Researcher: The target is an acyltransferase from Pseudoalteromonas, possibly just one domain of it, and the binder is a nanobody, numbered sequentially along its chain.

Target sequence: MKMFNSLNMIISRVCGFFFKNLCYLSSKINVSSSAQFRGVPLLELHSGAKLSLGGNVLINSSNYGYHINMHSRTKIVLHKGANLTIGENSRLHGVSFHSRSEIIVGSRVLMAAGTIVIDNNGHSSVAENRLSEVDKARPIYIGDDVWLAANVVVTPGSYIGNNVIVSANSVVKGHLESNFIYAGNPAVAVKKLR

Starting nanobody: EVQLVESGGGLVQPGGSLRLSCAASGFTFSRSVMAWFRQAPGKEREFVAESSLTGKAYYGASVVGRFTMSRDDSKNTVYLQMNSLRAEDTAVYYCAAIDFSGKSGIKTYWGQGTLVTVSS

A model of the two together, with the target as the first chain:
């Protein structure tokens, strides 16, 4: 059992290493030399899109060696001209990003499996236009020292301060002030951190 | 001390135009998201526009195509050009700044607001 676990972890790191080296060939991807991939993320980067990963960032796409069942690989979809920036020392596990504008993630951020960060609704909120129109995107900003627990949804136009914990299965809308734990849908402050 | 001072509000006829200004001081303007919000009587505060950290402008669905946001970094000032005004645009308009430069966290600052009344 322990020997098989170790082999799978080695395979995932080898695949991630090859993927990282392929990233250096793309003008759309700026990856720090100290960033790591476990397994291979699913990337869809459109014209003019930019993905930037800071130092010692971990992008985990491997269910093996993760403590919670991770249903899919980390997925990043950046539409035309969209940007995703992830600050140093952040660790993301099976996270979905979908951007038509800008998503900026600070340093030392932890995102647990199943978390979705989406800055657009994909389709119009007006029923008669729903199939023919795309809703307008609003940028998302996530500060430093943030922990997004499992299955958190971060919605368009959300601003999360520093030193924030968002409890599992919460939906973030609007501004989350620094130094609190948030929970619910919509997430509301439930405890001050200090 | 941070200050956000809105100006340019007033009374205007439907179809008319106004230009709002927000003069900012006391924080690192270039490292801040600048935004406009509005609040009509009896309603929740509504997002109008923002200028992102990369300088791109984004608009709320109710104003896209009619409003244009711009910024002048030399004057630490943002503008909201409001065209084709409707009665539904009547609100107090607030300037907001979200400062990403501080080590102690993201700080949000609000101005006092400027009243826009669209009435025939």

What is the site like?

Modeller: Target strands supply Glu102, Ile104 and Tyr141, and loops supply Pro139 and Tyr159. All structures and binding effects here are predictions, and none of these binders has been made or tested.

Researcher: The first trial makes Ile98Trp and Ile106Ser in CDR3. Ile98 rests against target Tyr159, while Ile106 grazes target Gly143, Asn162 and Ser178. What is the effect on binding?

Modeller: Positive, as predicted. Trp98 spans target Tyr159, Ile160 and Gly161, Ser106's backbone hydrogen-bonds to target Ser178, and binder Thr108 bonds to target His175. Broader coverage may help, though neither change is isolated. This becomes the parent sequence, the best so far, on which further trials build.

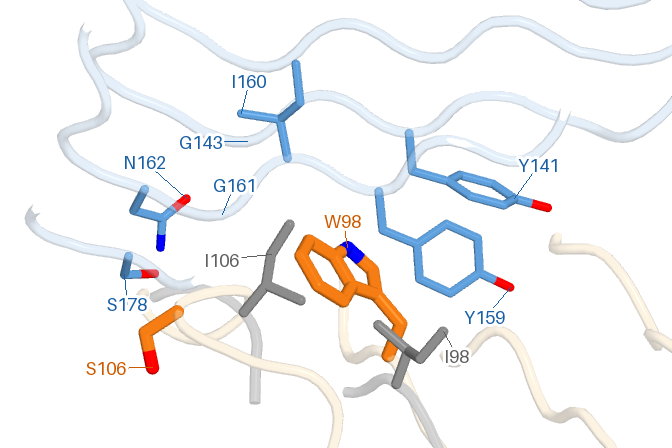
Ile98Trp and Ile106Ser near target Tyr159 and Ser178, with old side chains gray, new ones orange and target residues blue. Dashes in these pictures mark polar contacts in a single prediction; the text goes by what most predictions agree on, which may be fewer bonds.

Researcher: Val33 in CDR1 touches target Tyr141. Glu50 in CDR2 meets target Pro139 and hydrogen-bonds to Tyr141 and Tyr159. Could Val33Phe with Glu50His boost binding?

Modeller: No, predicted binding falls sharply, with no reliable placement. Phenylalanine may crowd Tyr141, and histidine may not reproduce the carboxylate's bonds.

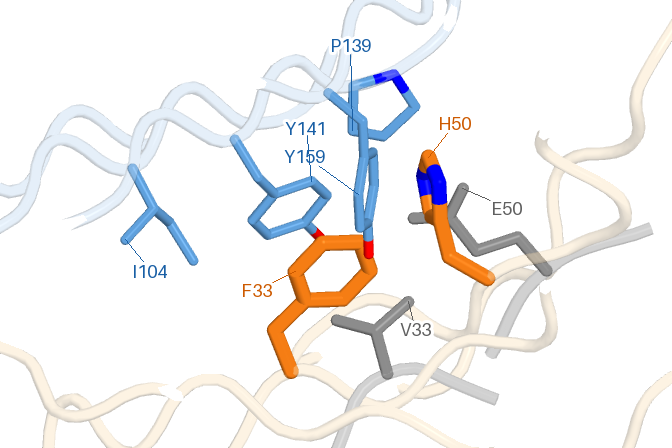
Val33Phe and Glu50His beside target Pro139, Tyr141 and Tyr159.

Researcher: Tyr58 in CDR2 lies against target Ser101, Glu102 and Pro139, hydrogen-bonding to Glu102. Gly105 in CDR3 brushes target Ser178. Imagine Tyr58Lys with Gly105Ala: how does affinity compare?

Modeller: Far lower than the parent sequence's, computationally, and the pose is uncertain. Lysine complements glutamate's charge but offers proline no ring, while alanine might restrict the loop.

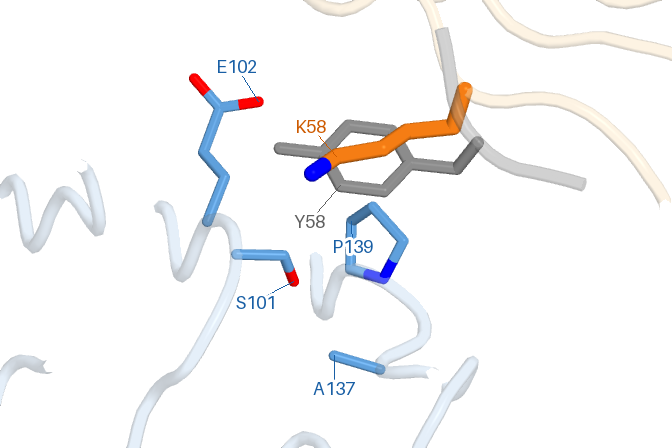
Tyr58Lys near target Ser101, Glu102 and Pro139.

Researcher: What is the effect of Tyr58Leu with Phe100Thr? Tyr58 has those same contacts, and Phe100 in CDR3 leans on target Tyr141.

Modeller: Strongly negative in the model, which finds no convincing arrangement. Both changes remove an aromatic face, and leucine cannot hydrogen-bond to Glu102 through its side chain.

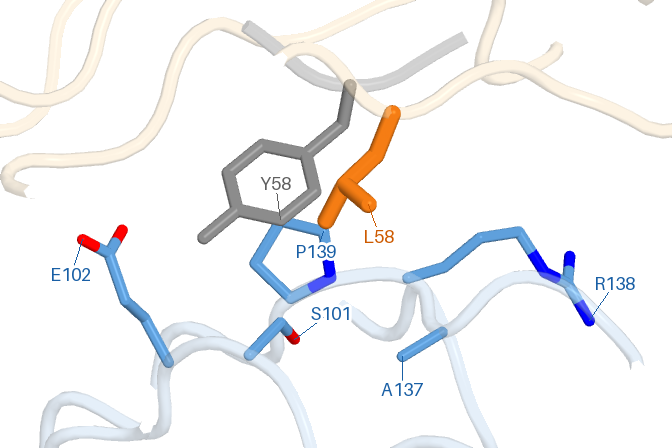
Tyr58Leu near target Glu102 and Pro139.

Researcher: Could Ala35Leu with Ser106Phe strengthen binding? Ala35 in CDR1 has no lasting target contact, and Ser106 has its backbone bond to target Ser178.

Modeller: Yes, it likely does, and both carry forward. The binder shifts, setting Phe106 against target Tyr141 and Gly143, while Leu35 makes no steady contact. Trp98 exchanges target Ile160 and Gly161 for Tyr141, Gly105's backbone bonds to target Asp144, and Glu50 loses its Tyr159 bond. Added aromatic packing plausibly outweighs the losses.

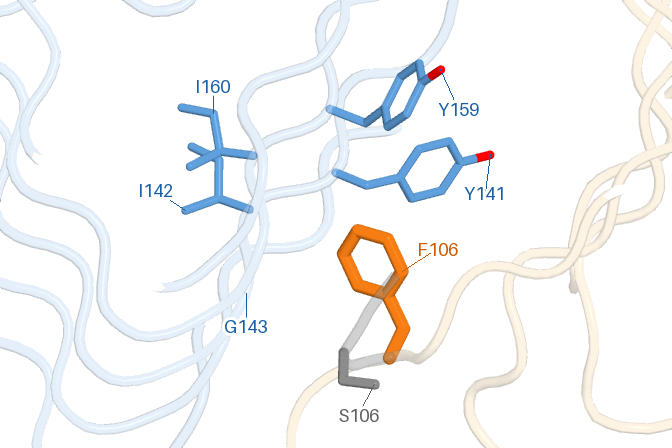
Ser106Phe near target Tyr141 and Gly143, with the old binder laid onto the new pose.

Researcher: Suppose this parent sequence takes Tyr58Leu and Ser104Asn. Tyr58 still covers target Ser101, Glu102 and Pro139, and Ser104 in CDR3 skims target Asp144. How does affinity compare?

Modeller: Expected affinity is much lower, with no trustworthy pose. Leu58 has now fared poorly with different partners, which casts suspicion on it without clearing Asn104.

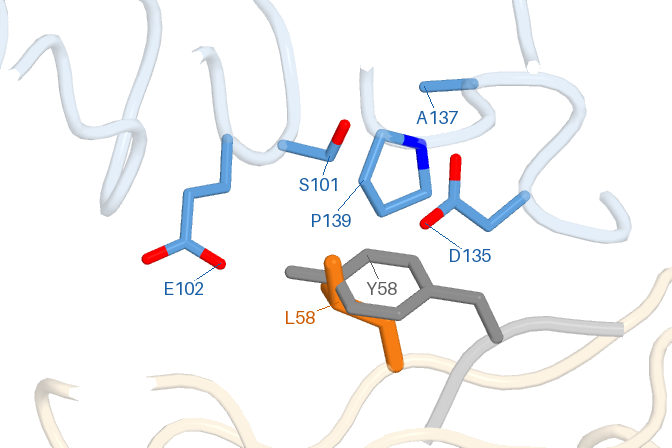
Tyr58Leu beside target Ser101, Glu102 and Pro139.

Researcher: Val33 touches target Tyr141, and Phe106 meets both Tyr141 and Gly143. What do Val33Glu and Phe106Val do to binding?

Modeller: The predicted effect is very negative, and placement is unresolved. Burying a charge beside the tyrosine ring could be costly, and valine lacks phenylalanine's reach.

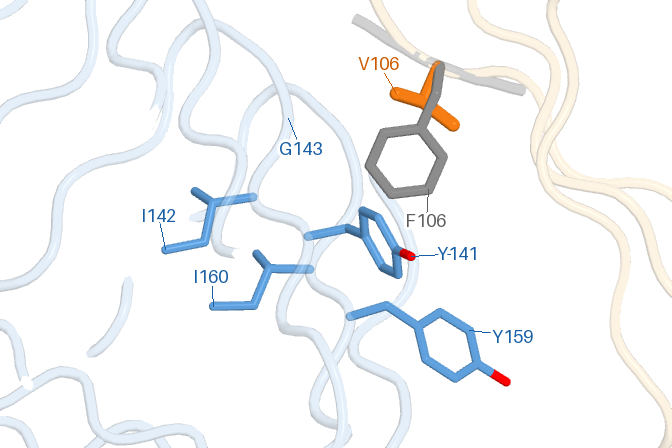
Phe106Val near target Tyr141 and Gly143, with the variant laid onto the earlier pose.

Researcher: Could Glu50Phe with Tyr58Asn help? Glu50 contacts target Pro139 and hydrogen-bonds to Tyr141, while Tyr58 adjoins Pro139 and bonds to target Glu102.

Modeller: No, binding likely drops steeply, and no dependable pose emerges. Phenylalanine cannot replace the glutamate's bond, and asparagine is probably too small to do tyrosine's job.

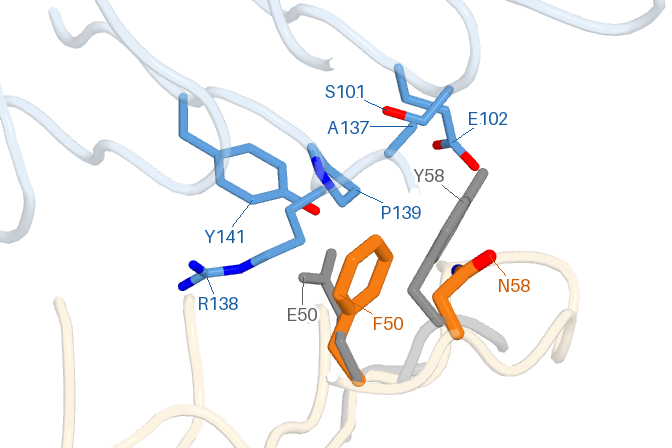
Glu50Phe and Tyr58Asn near target Glu102, Pro139 and Tyr141, with the variant laid onto the earlier pose.

Researcher: Imagine only Trp98Leu, where tryptophan contacts target Tyr141 and Tyr159. How does affinity compare?

Modeller: It is predicted to be higher, so Leu98 stays. Leucine keeps only the Tyr141 contact, but binder Leu35 now reaches Tyr159 and Glu50 regains its bond there. This change stands alone, so it earns the credit. A smaller hydrophobic side chain seems to let its neighbours settle closer.

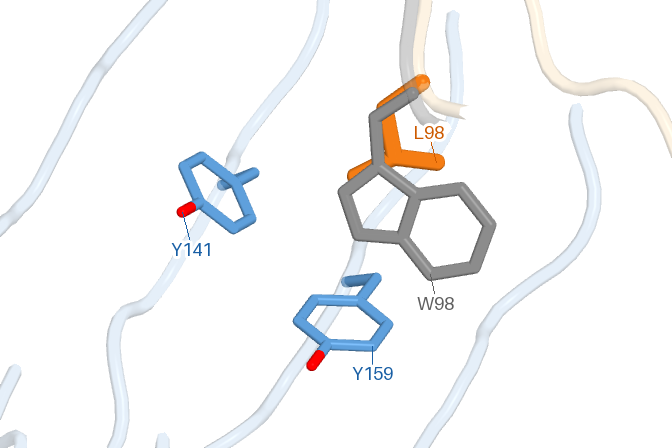
Trp98Leu beside target Tyr141 and Tyr159.

Researcher: What is the effect of Tyr59Trp with Phe106Gly? Tyr59 in CDR2 has no steady target contact. Phe106 lies along target Tyr141, Ile142 and Gly143, its backbone bonded to Asn162.

Modeller: Heavily negative, by prediction. The pose moves, neither new residue holds a contact, and binder Ser104 loses a bond to target Asp144. Removing the ring probably unseats CDR3, though Trp59 may contribute.

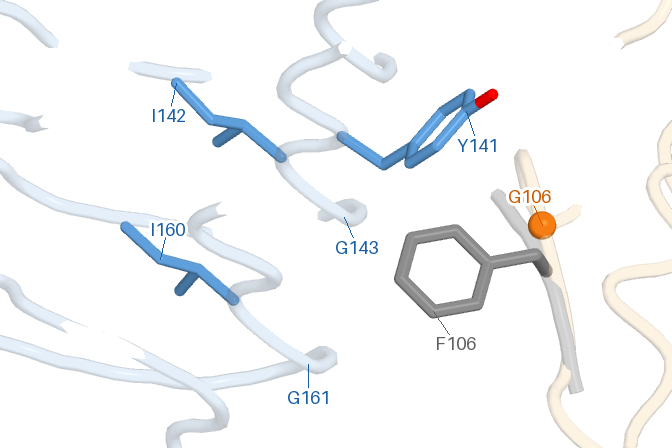
Phe106Gly near target Tyr141, Ile142 and Gly143.

Researcher: Tyr58 contacts target Ser101 and Pro139 and bonds to Glu102, while Ser104 bonds to target Asp144. Could Tyr58Arg with Ser104Pro improve binding?

Modeller: No, modelled binding is far weaker, without a credible pose. Like lysine, arginine may be unable to replace the ring despite its favorable charge. Proline also removes a hydrogen-bond donor and stiffens the loop.

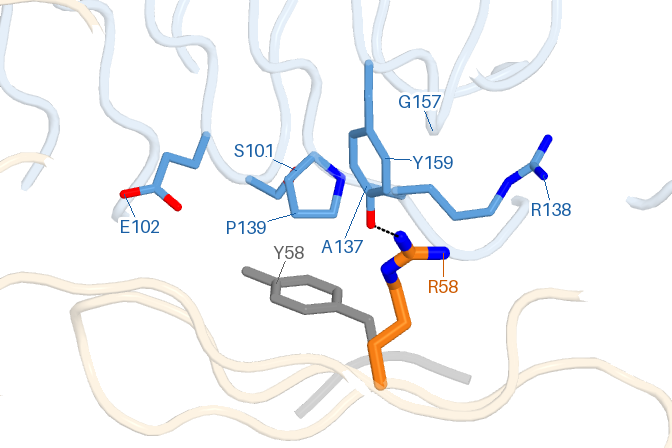
Tyr58Arg near target Ser101, Glu102 and Pro139.

Researcher: Picture Leu53Asn with Ser104Thr. Leu53 in CDR2 lightly touches target Glu102 and Ile104, and binder Ser104 bonds to target Asp144. Where does affinity land?

Modeller: Far below the parent sequence's, in the prediction, with placement in doubt. The contacts don't readily explain this: Leu53 is peripheral, and threonine keeps a hydroxyl.

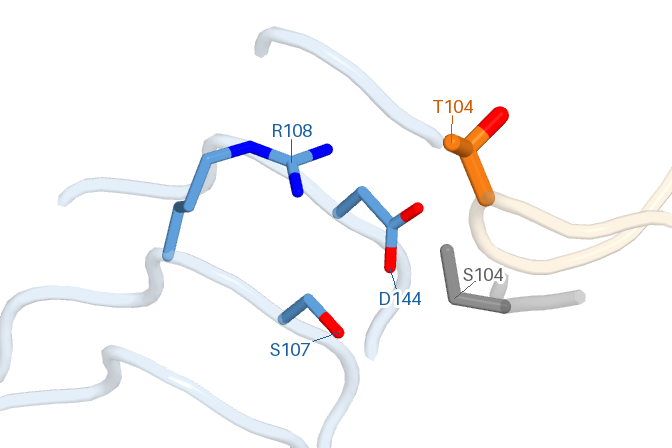
Ser104Thr near target Asp144, with the variant laid onto the earlier pose.

Researcher: Thr54 in CDR2 touches and hydrogen-bonds to target Glu102, and Leu98 rests on target Tyr141. What is the effect of Thr54Arg with Leu98Ile?

Modeller: Strongly negative, as computed. Arg54 forms a salt bridge with Glu102, touches target Asn83 and bonds to target Gly81's backbone. However, Ile98 switches to Tyr159, Ser104 loses target Asp144, and Phe106 loses target Ile142 and Asn162. The new salt bridge apparently cannot offset a loosened CDR3.

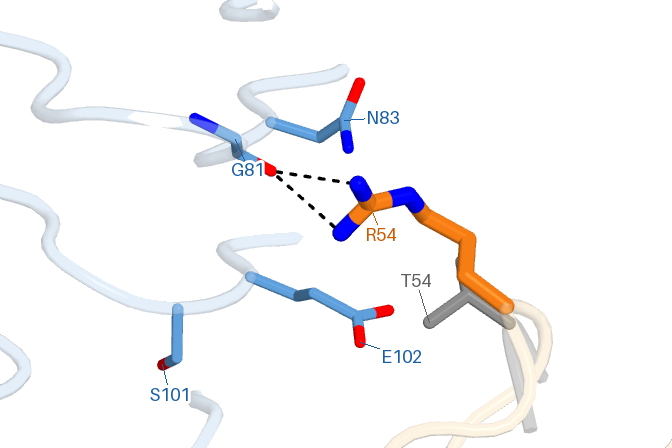
Thr54Arg near target Gly81, Asn83 and Glu102.

Researcher: Could Phe100Arg with Phe106Leu boost binding? Phe100 contacts target Ile104 and Tyr141, and Phe106 lines target Tyr141 through Gly143.

Modeller: No, it likely weakens binding greatly, and the binder finds no clear seat. Both rings beside Tyr141 disappear, and a charge enters a mostly hydrophobic patch.

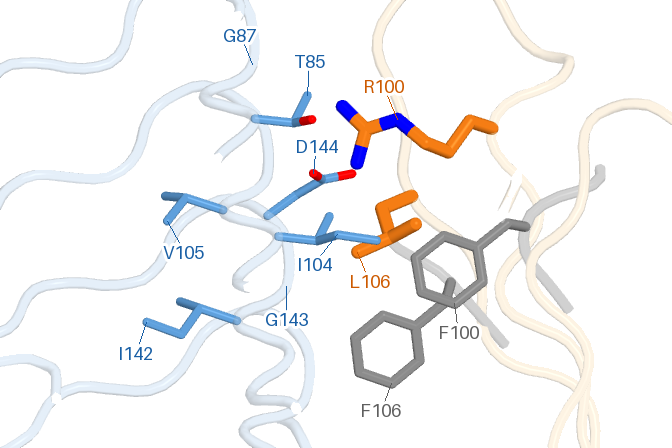
Phe100Arg and Phe106Leu near target Ile104, Ile142 and Gly143.

Researcher: Imagine Val33Tyr with Leu53Phe. Val33 sits against target Tyr141, and Leu53 grazes target Glu102 and Ile104. How does affinity compare?

Modeller: Predicted affinity is much lower, with no reliable pose. Crowding is plausible, as with Phe33, but either new ring could be responsible.

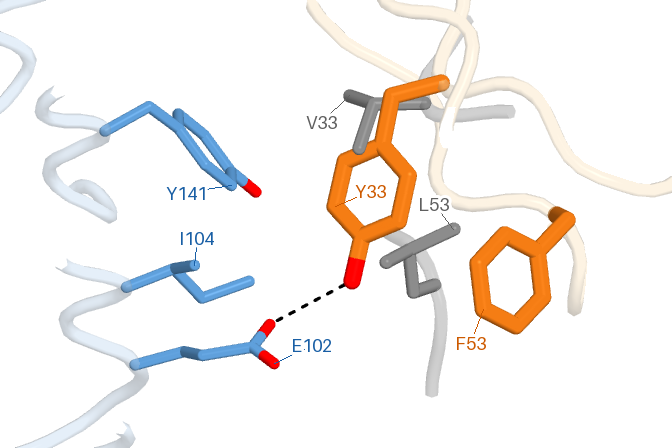
Val33Tyr and Leu53Phe near target Glu102, Ile104 and Tyr141.

Researcher: What about the effect of Val33Leu with Phe106Gly? Both old residues touch target Tyr141, and Phe106 also holds target Ile142, Gly143 and Asn162.

Modeller: Very negative in the model. The binder shifts: Leu33 reaches both target tyrosines, Leu98 meets target His175, and the Gly105 and Gly106 backbones bond to target Ser178 and His175, respectively. Glu50 gains contact with Tyr159, but both it and Leu98 lose Tyr141. Backbone bonds seem a poor substitute for Phe106's ring.

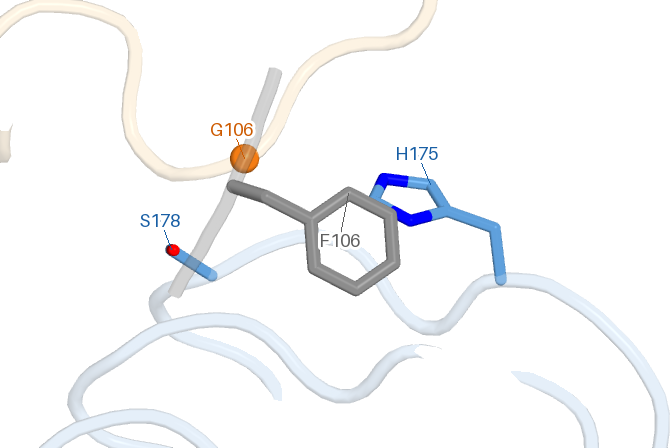
Phe106Gly near target His175 and Ser178, with the old binder laid onto the new pose.

Researcher: In CDR2, Ser52 hydrogen-bonds to target Glu102, and Ala57 has no lasting target contact. Could Ser52Phe with Ala57Leu strengthen binding?

Modeller: Yes, it likely does, and both are kept. Phe52 contacts target Glu102, Ile104, Pro139 and Tyr159, while Leu57 stays without a steady partner. As the pose shifts, Val33 moves from Tyr141 to Tyr159, and Leu53 takes up Tyr141. Glu50 leans on Tyr159 but loses its Tyr141 bond, and Leu35 leaves Tyr159. The ring's broad packing probably outweighs the lost bonds, though it isn't isolated from Leu57.

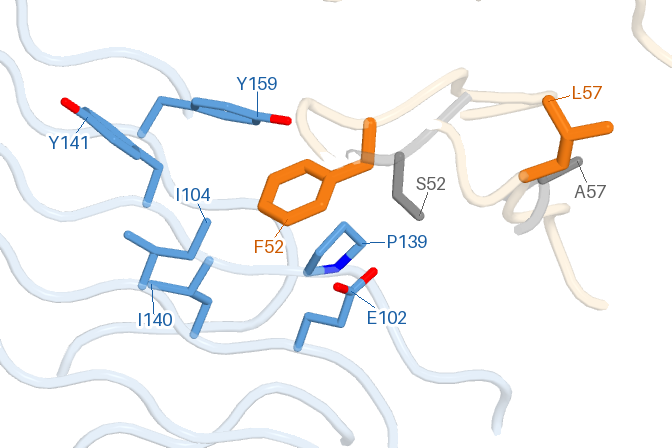
Ser52Phe and Ala57Leu near target Glu102, Ile104, Pro139 and Tyr159.

Researcher: Imagine adding Tyr58Leu and Leu98Gln. Tyr58 retains target Ser101, Glu102 and Pro139, and Leu98 now touches target Tyr159 and His175. How does affinity compare?

Modeller: It is expected to be far lower, and the pose is undetermined. Tyrosine's ring and hydroxyl are lost again, and glutamine puts a polar amide into a hydrophobic contact.

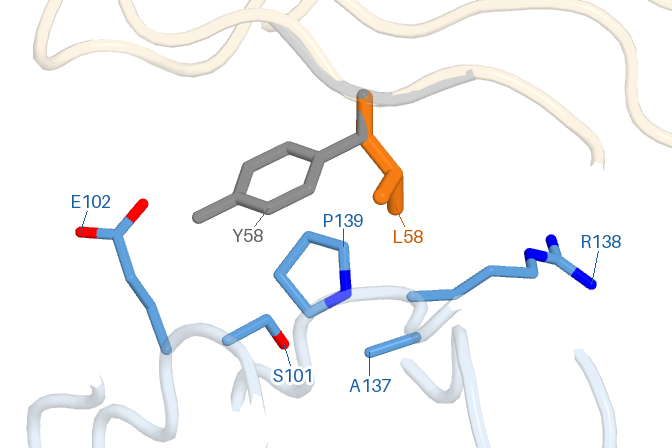
Tyr58Leu near target Glu102 and Pro139, with the variant laid onto the earlier pose.

Researcher: Which design is best overall?

Modeller: The current parent sequence, carrying Ala35Leu, Ser52Phe, Ala57Leu, Ile98Leu and Ile106Phe relative to the start. Its predicted binding is far better than the starting design's, and its interface is modelled with confidence.

Final nanobody: EVQLVESGGGLVQPGGSLRLSCAASGFTFSRSVMLWFRQAPGKEREFVAESFLTGKLYYGASVVGRFTMSRDDSKNTVYLQMNSLRAEDTAVYYCAALDFSGKSGFKTYWGQGTLVTVSS

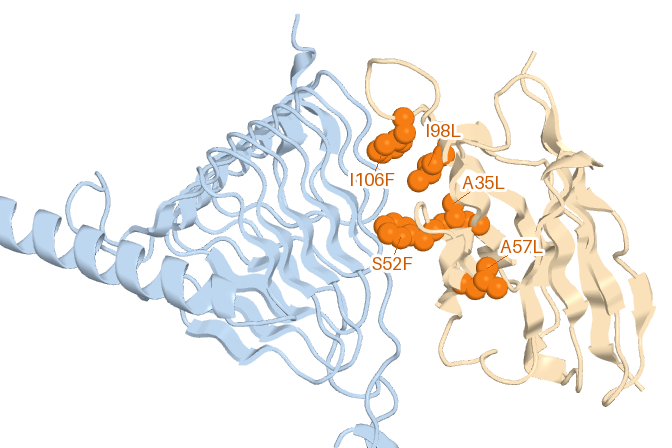
The final complex, with the target pale blue, the binder pale orange and side chains that differ from the start as orange spheres.

Researcher: So what does this target want from a binder?

Modeller: The predictions favor hydrophobic cover for target Tyr141 and Tyr159. Binder Phe100 and Phe106 contact both, with Phe106 extending to target Ile160, Gly161 and His175. Compact Val33, Leu53 and Leu98 fill in around them, and leucine beats tryptophan at 98.

Around target Glu102 and Pro139, they favor rings at binder positions 52 and 58. Polar contacts complete the fit: Thr54 and Tyr58 bond to target Glu102, Glu50 to Tyr159, Thr108 to Glu177, and Ser104's backbone to Ser178. Framework Phe47 and Val64 rest against target Arg138 and Lys136.

They disfavor replacing Tyr58 or Glu50, removing the rings at 100 or 106, putting bulk or charge at 33, and trading packing for a salt bridge. Those warnings come from paired changes, so blame at any one position remains an inference.